# A nanobody against a Fusarium VOC domain-containing protein

An arginine stands on a β-strand of the target, close to a loop and a helix that together offer several tyrosines. The target is a VOC domain-containing protein from the *Fusarium solani* species complex, possibly a single domain of it, and the binder is a nanobody (VHH). All structures and outcomes here are computed, not measured, with each mutation's effect inferred from the predicted interface.

Target sequence: MQPDSPQTPSLYLNIQTADPNAGLEFYIELGFVSVNEYSDDKNKAFCLPGPNHNICLMNPANARFKEFIRPGTQATDATKVTECLFSIAVEDKEAVYKWLSKAVESGGIADPYTYPNYGADCGMYTRSFVDLGGHMWEVVTLIGSCGGQKADC

Starting nanobody: QVQLVESGGGSVQAGGSLRLSCAASGKTSKISNFGWFRQAPGKEREGVAALSLRYDTTYYADSVKGRFTVSLDNAKNTVYLQMNSLKPEDTALYYCAAEDVGTIATLNPDFYQYWGQGTQVTVSA

Numbering runs sequentially along each chain, not by an antibody scheme. The starting design uses its CDR3 to reach the target's helix (Lys93, Tyr97, Leu100, Ser101), loop (Ile109 to Thr114) and strand (Tyr125, Arg127). Each mutant is made from the best design so far and compared with it. Mutations are always in the binder, and in CDR3 unless stated otherwise.

## The helix contacts and the charged pairs

Val101Ile with Phe111Ile makes predicted binding much weaker. Binder Val101 rests against target Tyr97, Leu100 and Ser101, while binder Phe111 lies over target Asp111, Tyr125 and Arg127. The mutant cannot be placed reliably on the target. Extra bulk at the helix or loss of the flat ring could be responsible, and the pair does not separate them.

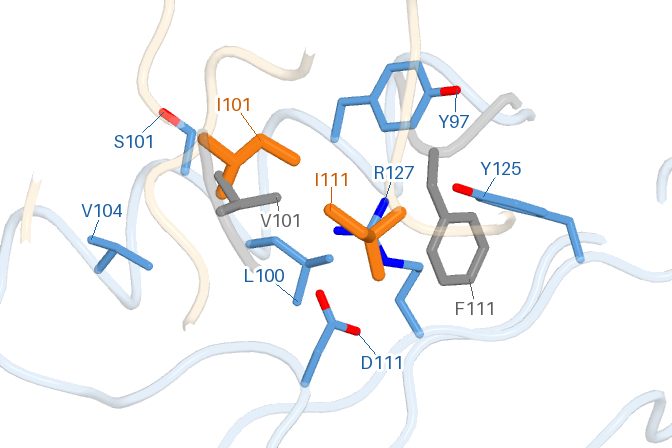
Val101Ile and Phe111Ile near target Tyr97, Leu100, Tyr125 and Arg127, with old side chains in gray, new ones in orange and target residues in blue. The close-ups each come from a single predicted structure, whose polar contacts are dashed; the text counts only contacts that most of the models share.

The predicted outcome of Asp100Glu with Asp110Ser is a large loss of binding. Binder Asp100 hydrogen-bonds to target Tyr97. Binder Asp110 forms a salt bridge with target Lys93 and lies against target Tyr125, to which its backbone hydrogen-bonds. The mutant's position is uncertain. Serine cannot keep the salt bridge and glutamate may overshoot the tyrosine, so either could contribute.

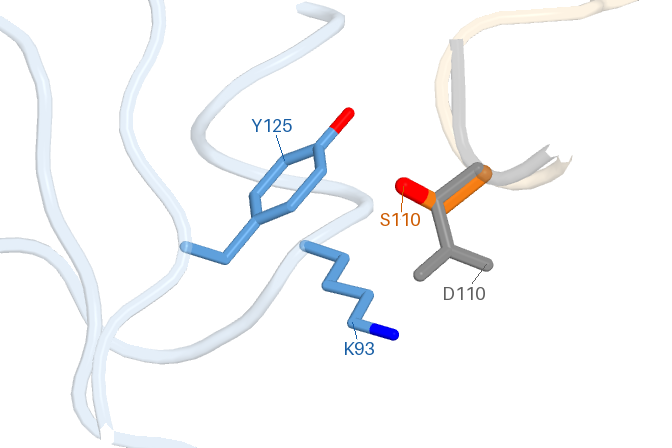
Asp110Ser, laid onto the earlier design's pose, with target Lys93 and Tyr125.

The Val101Tyr, Thr103Ser mutant is predicted to be a far weaker binder than the best design so far. Binder Thr103 touches target Ile109 and hydrogen-bonds to the backbone of target Ala110 and Asp111. Serine keeps its hydroxyl but drops the methyl group, while tyrosine puts a large ring where valine meets the helix. No dependable binding mode emerges to show which matters more.

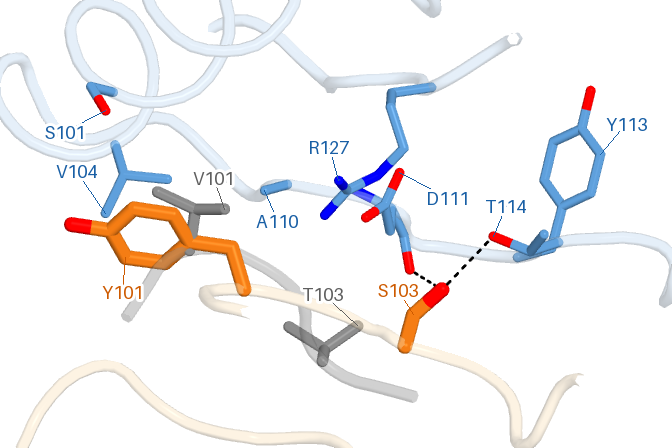
Val101Tyr and Thr103Ser with target Ser101, Val104, Ala110 and Asp111.

Asp110Glu alone is judged worse in predicted binding. The charge that pairs with target Lys93 remains, but sits one carbon farther from the backbone, and the mutant has no well-defined placement. In this design, keeping the charge is apparently not enough.

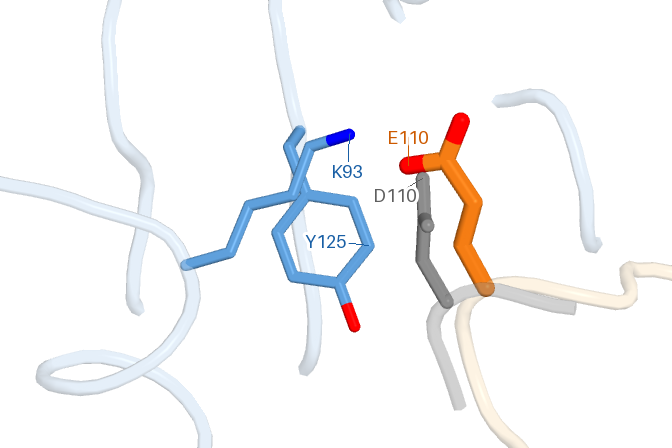
Asp110Glu with target Lys93 and Tyr125.

Glu99His makes modelled binding much weaker. Binder Glu99 forms a salt bridge with target Arg127, although it also sits near the like charge of target Asp111. Histidine, shorter and mostly neutral, would remove both interactions, and the modelled complex becomes unreliable. The salt bridge probably gives more than the repulsion costs.

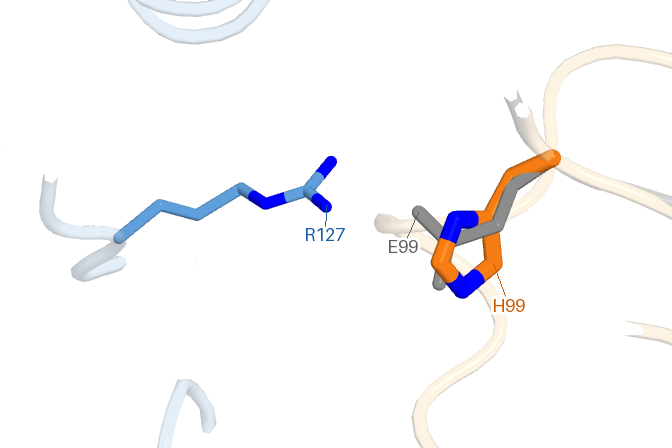
Glu99His, laid onto the earlier design's pose, with target Arg127.

The computed outcome of Asp100Asn with Asp110Thr is a steep loss of binding, with no settled position on the target. Asparagine could still hydrogen-bond to target Tyr97, but without a charge, and threonine cannot form a salt bridge with target Lys93. The acids facing the helix seem to matter, though their separate shares are unknown.

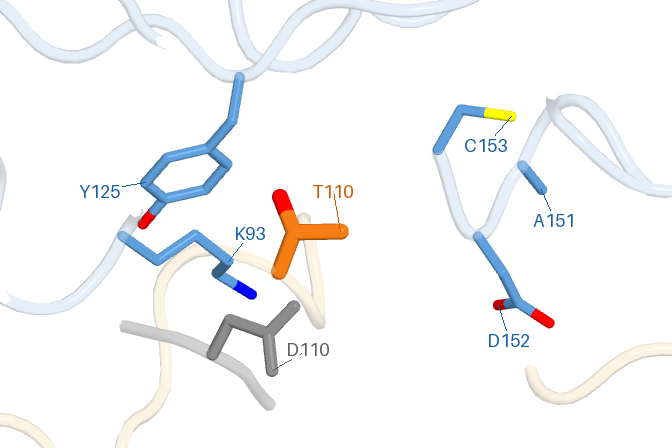
Asp110Thr with target Lys93 and Tyr125.

## Along the target's loop

The Ile104Thr mutant is predicted to be a stronger binder than the best design so far. Binder Ile104 makes only packing contacts, with target Tyr113 and Thr114. Threonine lies against target Pro112 and Tyr113, hydrogen-bonds to the backbone of target Asp111, Tyr113 and Thr114, and pairs main chain to main chain with that Asp111. The backbone of binder Ala105 also gains a hydrogen bond to target Thr114. A smaller residue probably lets the two loops draw together. Thr104 is carried forward.

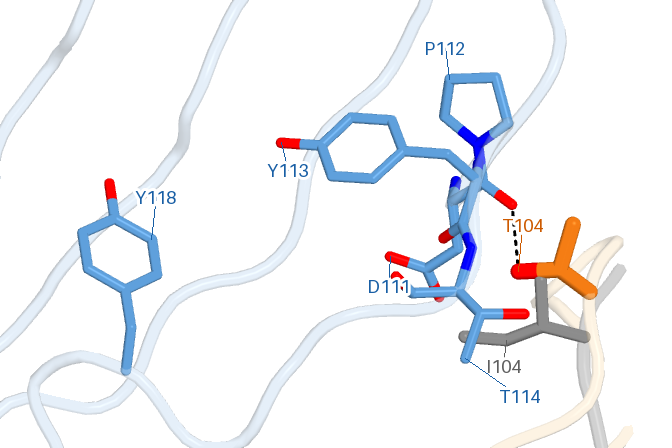
Ile104Thr with target Asp111, Pro112, Tyr113 and Thr114.

Gly102Ser with Asp110Glu is judged far worse in predicted binding. Binder Gly102 only grazes target Ala110, Asp111 and Arg127. The mutant adds a side chain there and lengthens the acid facing target Lys93, and it cannot be positioned with any certainty. Asp110Glu has already lowered the prediction alone, so the serine need not be the cause.

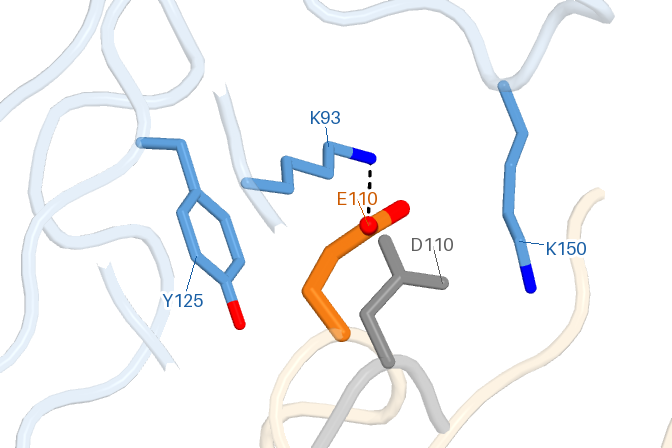
Asp110Glu with target Lys93 and Tyr125.

Thr104Ala with Asp110Glu makes predicted binding stronger. Alanine gives up the threonine's hydroxyl but keeps the main-chain bond to target Asp111 and the contact with target Tyr113. Binder Glu110 holds the salt bridge to target Lys93 and both the packing and the backbone bond with target Tyr125. In CDR2, binder Tyr55 now rests on target Pro112 and hydrogen-bonds to its backbone.

The hydroxyl at binder position 104 thus looks dispensable, and small size may be what counts. Glutamate's effect appears to depend on the rest of CDR3, for reasons the contacts do not show. Both mutations are carried forward.

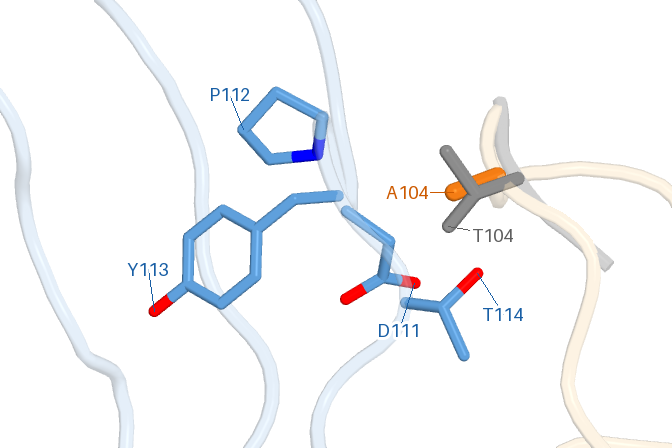
Thr104Ala with target Asp111, Pro112, Tyr113 and Thr114.

The predicted outcome of Val101Gly with Thr103Lys is a large loss of binding. Binder Val101 by now nestles among target Tyr97, Leu100 and Val104, and glycine has no side chain to fill that space. Lysine puts a long, charged chain where binder Thr103 meets target Ile109 and the Ala110 backbone. Either could explain why the mutant finds no clear placement.

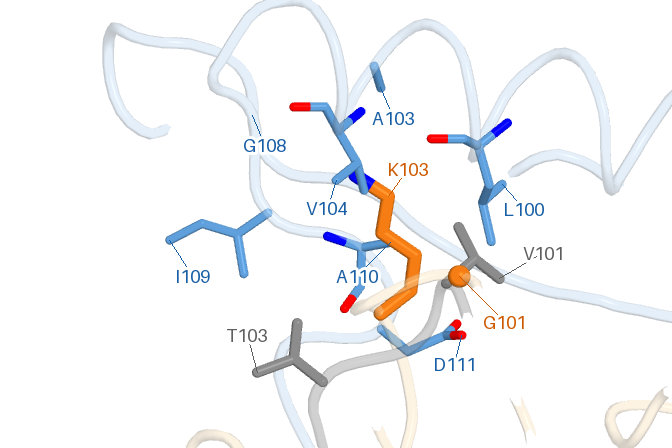
Val101Gly and Thr103Lys, laid onto the earlier design's pose, with target Leu100, Val104, Ile109 and Ala110.

The Gly102Ser, Thr106Asn mutant is about equal to the best design so far in predicted binding. Binder Ser102 lies against target Asp111 and hydrogen-bonds to it and to target Arg127. Binder Asn106 brushes target Thr114, whereas the threonine has no consistent contact. Meanwhile, binder Glu99 and Phe111 both lose their closeness to target Asp111. Gains and losses may cancel, and neither mutation is kept.

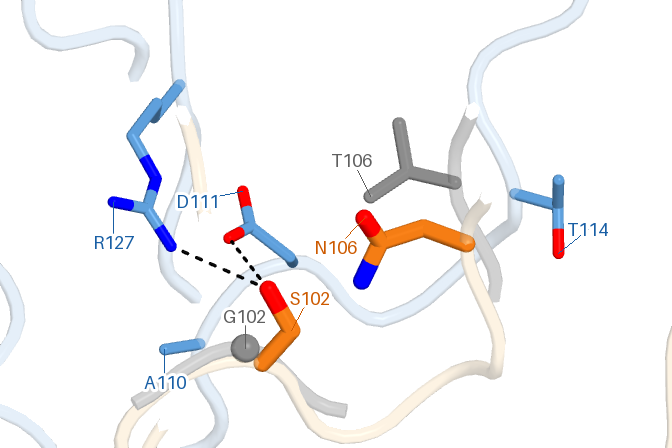
Gly102Ser and Thr106Asn with target Ala110, Asp111, Thr114 and Arg127.

Tyr55Asp, in CDR2, is judged roughly equivalent in predicted binding. Aspartate loses the tyrosine's packing and hydrogen bond with target Pro112 and finds no lasting partner. Binder Val101 gains contact with target Ser101, while binder Thr103 loses target Ile109. The tyrosine's contact therefore seems peripheral, though Tyr55 stays.

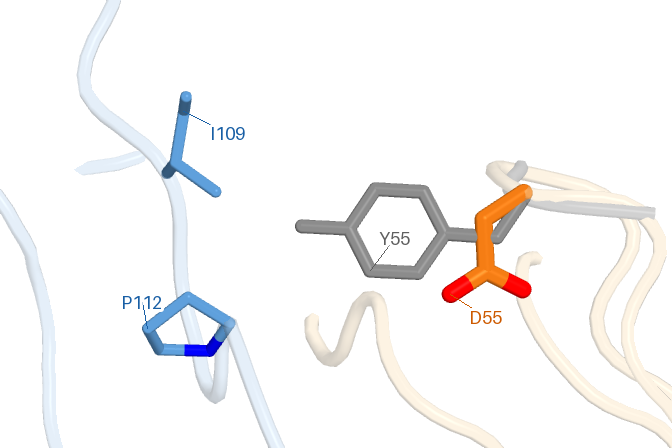
Tyr55Asp with target Ile109 and Pro112.

## Where the loop meets the strand

Phe111Trp makes predicted binding much weaker. Tryptophan touches the same target residues as phenylalanine (Asp111, Tyr125 and Arg127), so the contacts do not explain the drop. The larger ring may fit the space less well.

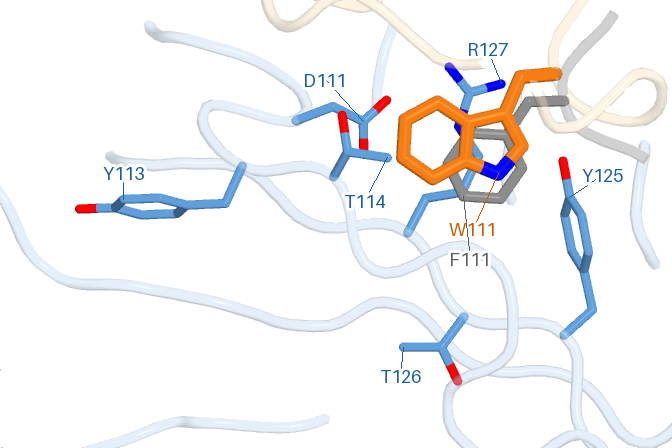
Phe111Trp with target Asp111, Tyr125 and Arg127.

The computed outcome of Phe111Leu is a large loss of binding, and the mutant's position is in doubt. Leucine is hydrophobic but offers no flat face to target Tyr125 and Arg127. Taken with tryptophan and the earlier isoleucine pair, this suggests that the site needs both the shape and the size of phenylalanine.

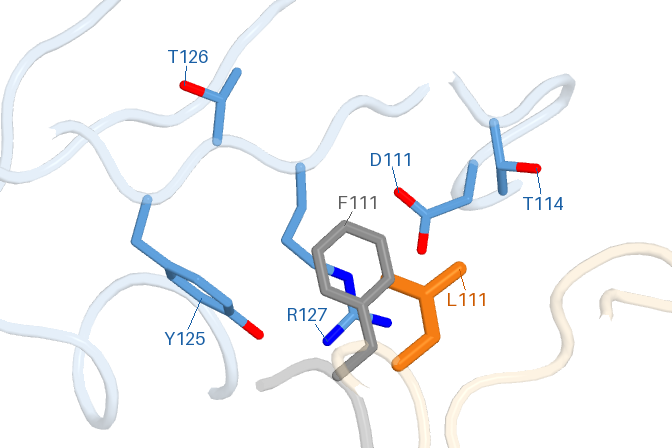
Phe111Leu with target Asp111, Tyr125 and Arg127.

The Gly102Ala mutant is predicted to be a weaker binder than the best design so far. The new methyl group presses on target Asp111. Binder Thr103 gains a main-chain bond to that residue and binder Val101 reaches target Ser101, but binder Tyr55 stops packing against target Pro112 and binder Glu99 moves away from target Asp111. A side chain here may nudge the loop aside, a cost that serine's hydrogen bonds could offset and a methyl cannot.

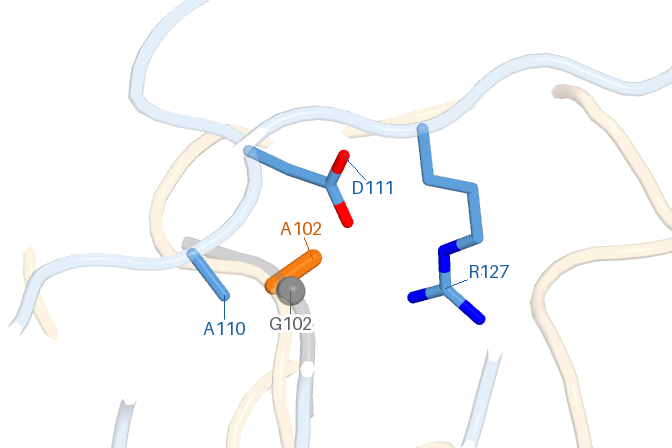
Gly102Ala with target Ala110, Asp111 and Arg127.

## CDR2 and the middle of CDR3

Thr57Ser with Thr106Asn is judged better in predicted binding. Binder position 57, in CDR2, has no regular contact with the target before or after. Binder Asn106, unlike the threonine, settles against target Thr114 and Tyr115 and hydrogen-bonds to the backbone of the latter. Binder Glu110 gains packing with target Lys93, and binder Phe111 loses it with target Asp111.

The contacts point to the asparagine, whose amide suits exposed backbone. It is never tested alone, however, and its pairing with Ser102 brings no predicted gain. Both mutations are carried forward.

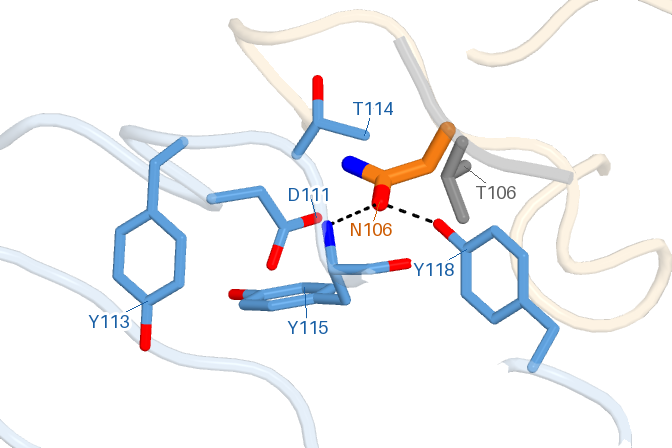
Thr106Asn with target Thr114, Tyr115 and Tyr118.

Val101Thr with Gly102Glu makes expected binding much weaker, leaving no trustworthy placement. Threonine has valine's shape but brings a hydroxyl to the hydrophobic patch of target Tyr97, Leu100 and Val104. Glutamate adds bulk and a negative charge beside target Asp111. Both are plausible costs, and neither is isolated.

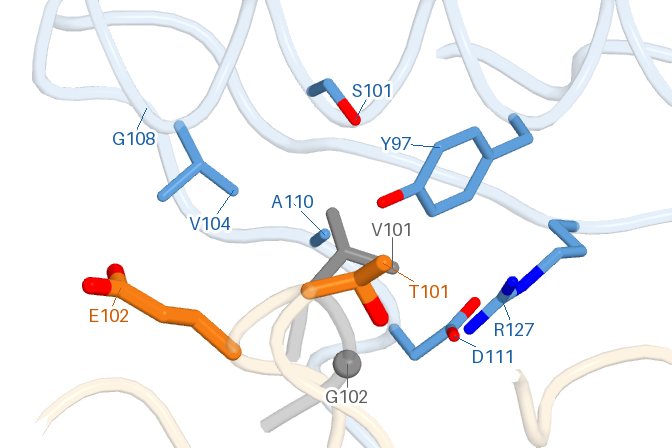
Val101Thr and Gly102Glu, laid onto the earlier design's pose, with target Tyr97, Val104, Asp111 and Arg127.

## The whole interface

The best design overall carries Thr57Ser, Ile104Ala, Thr106Asn and Asp110Glu. It is predicted to bind far better than the start, and its interface is modelled with confidence.

Final nanobody: QVQLVESGGGSVQAGGSLRLSCAASGKTSKISNFGWFRQAPGKEREGVAALSLRYDSTYYADSVKGRFTVSLDNAKNTVYLQMNSLKPEDTALYYCAAEDVGTAANLNPEFYQYWGQGTQVTVSA

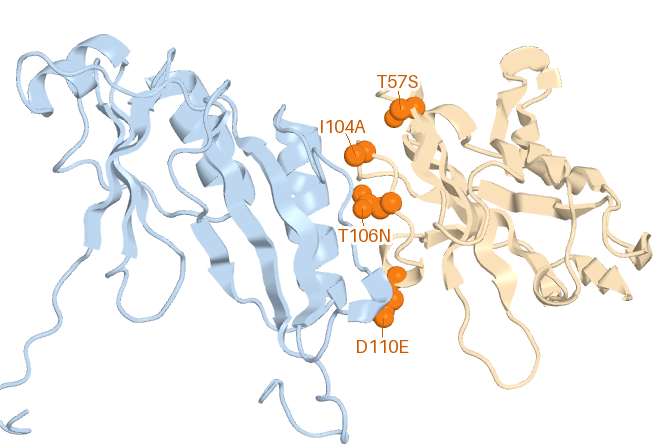
The final complex, with the target in pale blue, the binder in pale orange and side chains that differ from the start as orange spheres.

## What the target wants

Along the target's loop, the predictions favor a CDR3 that comes close enough to bond with the backbone. Binder Thr103 pairs with target Ala110, a small residue at binder position 104 (alanine or threonine rather than isoleucine) pairs with target Asp111, and binder Asn106 reaches target Tyr115. In the final design, binder Leu107 and Asn108 extend the contact to target Tyr118. Glycine suits binder position 102, where alanine is disfavored and serine is tolerated alongside Asn106.

On the strand, they favor glutamate at binder position 99 for target Arg127, and phenylalanine at binder position 111 against target Tyr115, Tyr125 and Arg127. Histidine at the first, or leucine or tryptophan at the second, is best avoided.

At the helix, they favor an acid at binder position 110 for target Lys93, with glutamate succeeding only alongside Ala104. They also favor keeping binder Asp100 for target Tyr97 and binder Val101 for the hydrophobic patch. Every replacement of Asp100, Val101 or Thr103 lowers predicted binding, but always with a second mutation, so their individual roles are less certain. Binder Tyr55 and Thr57 in CDR2 appear to accept change, while CDR3 carries the interface.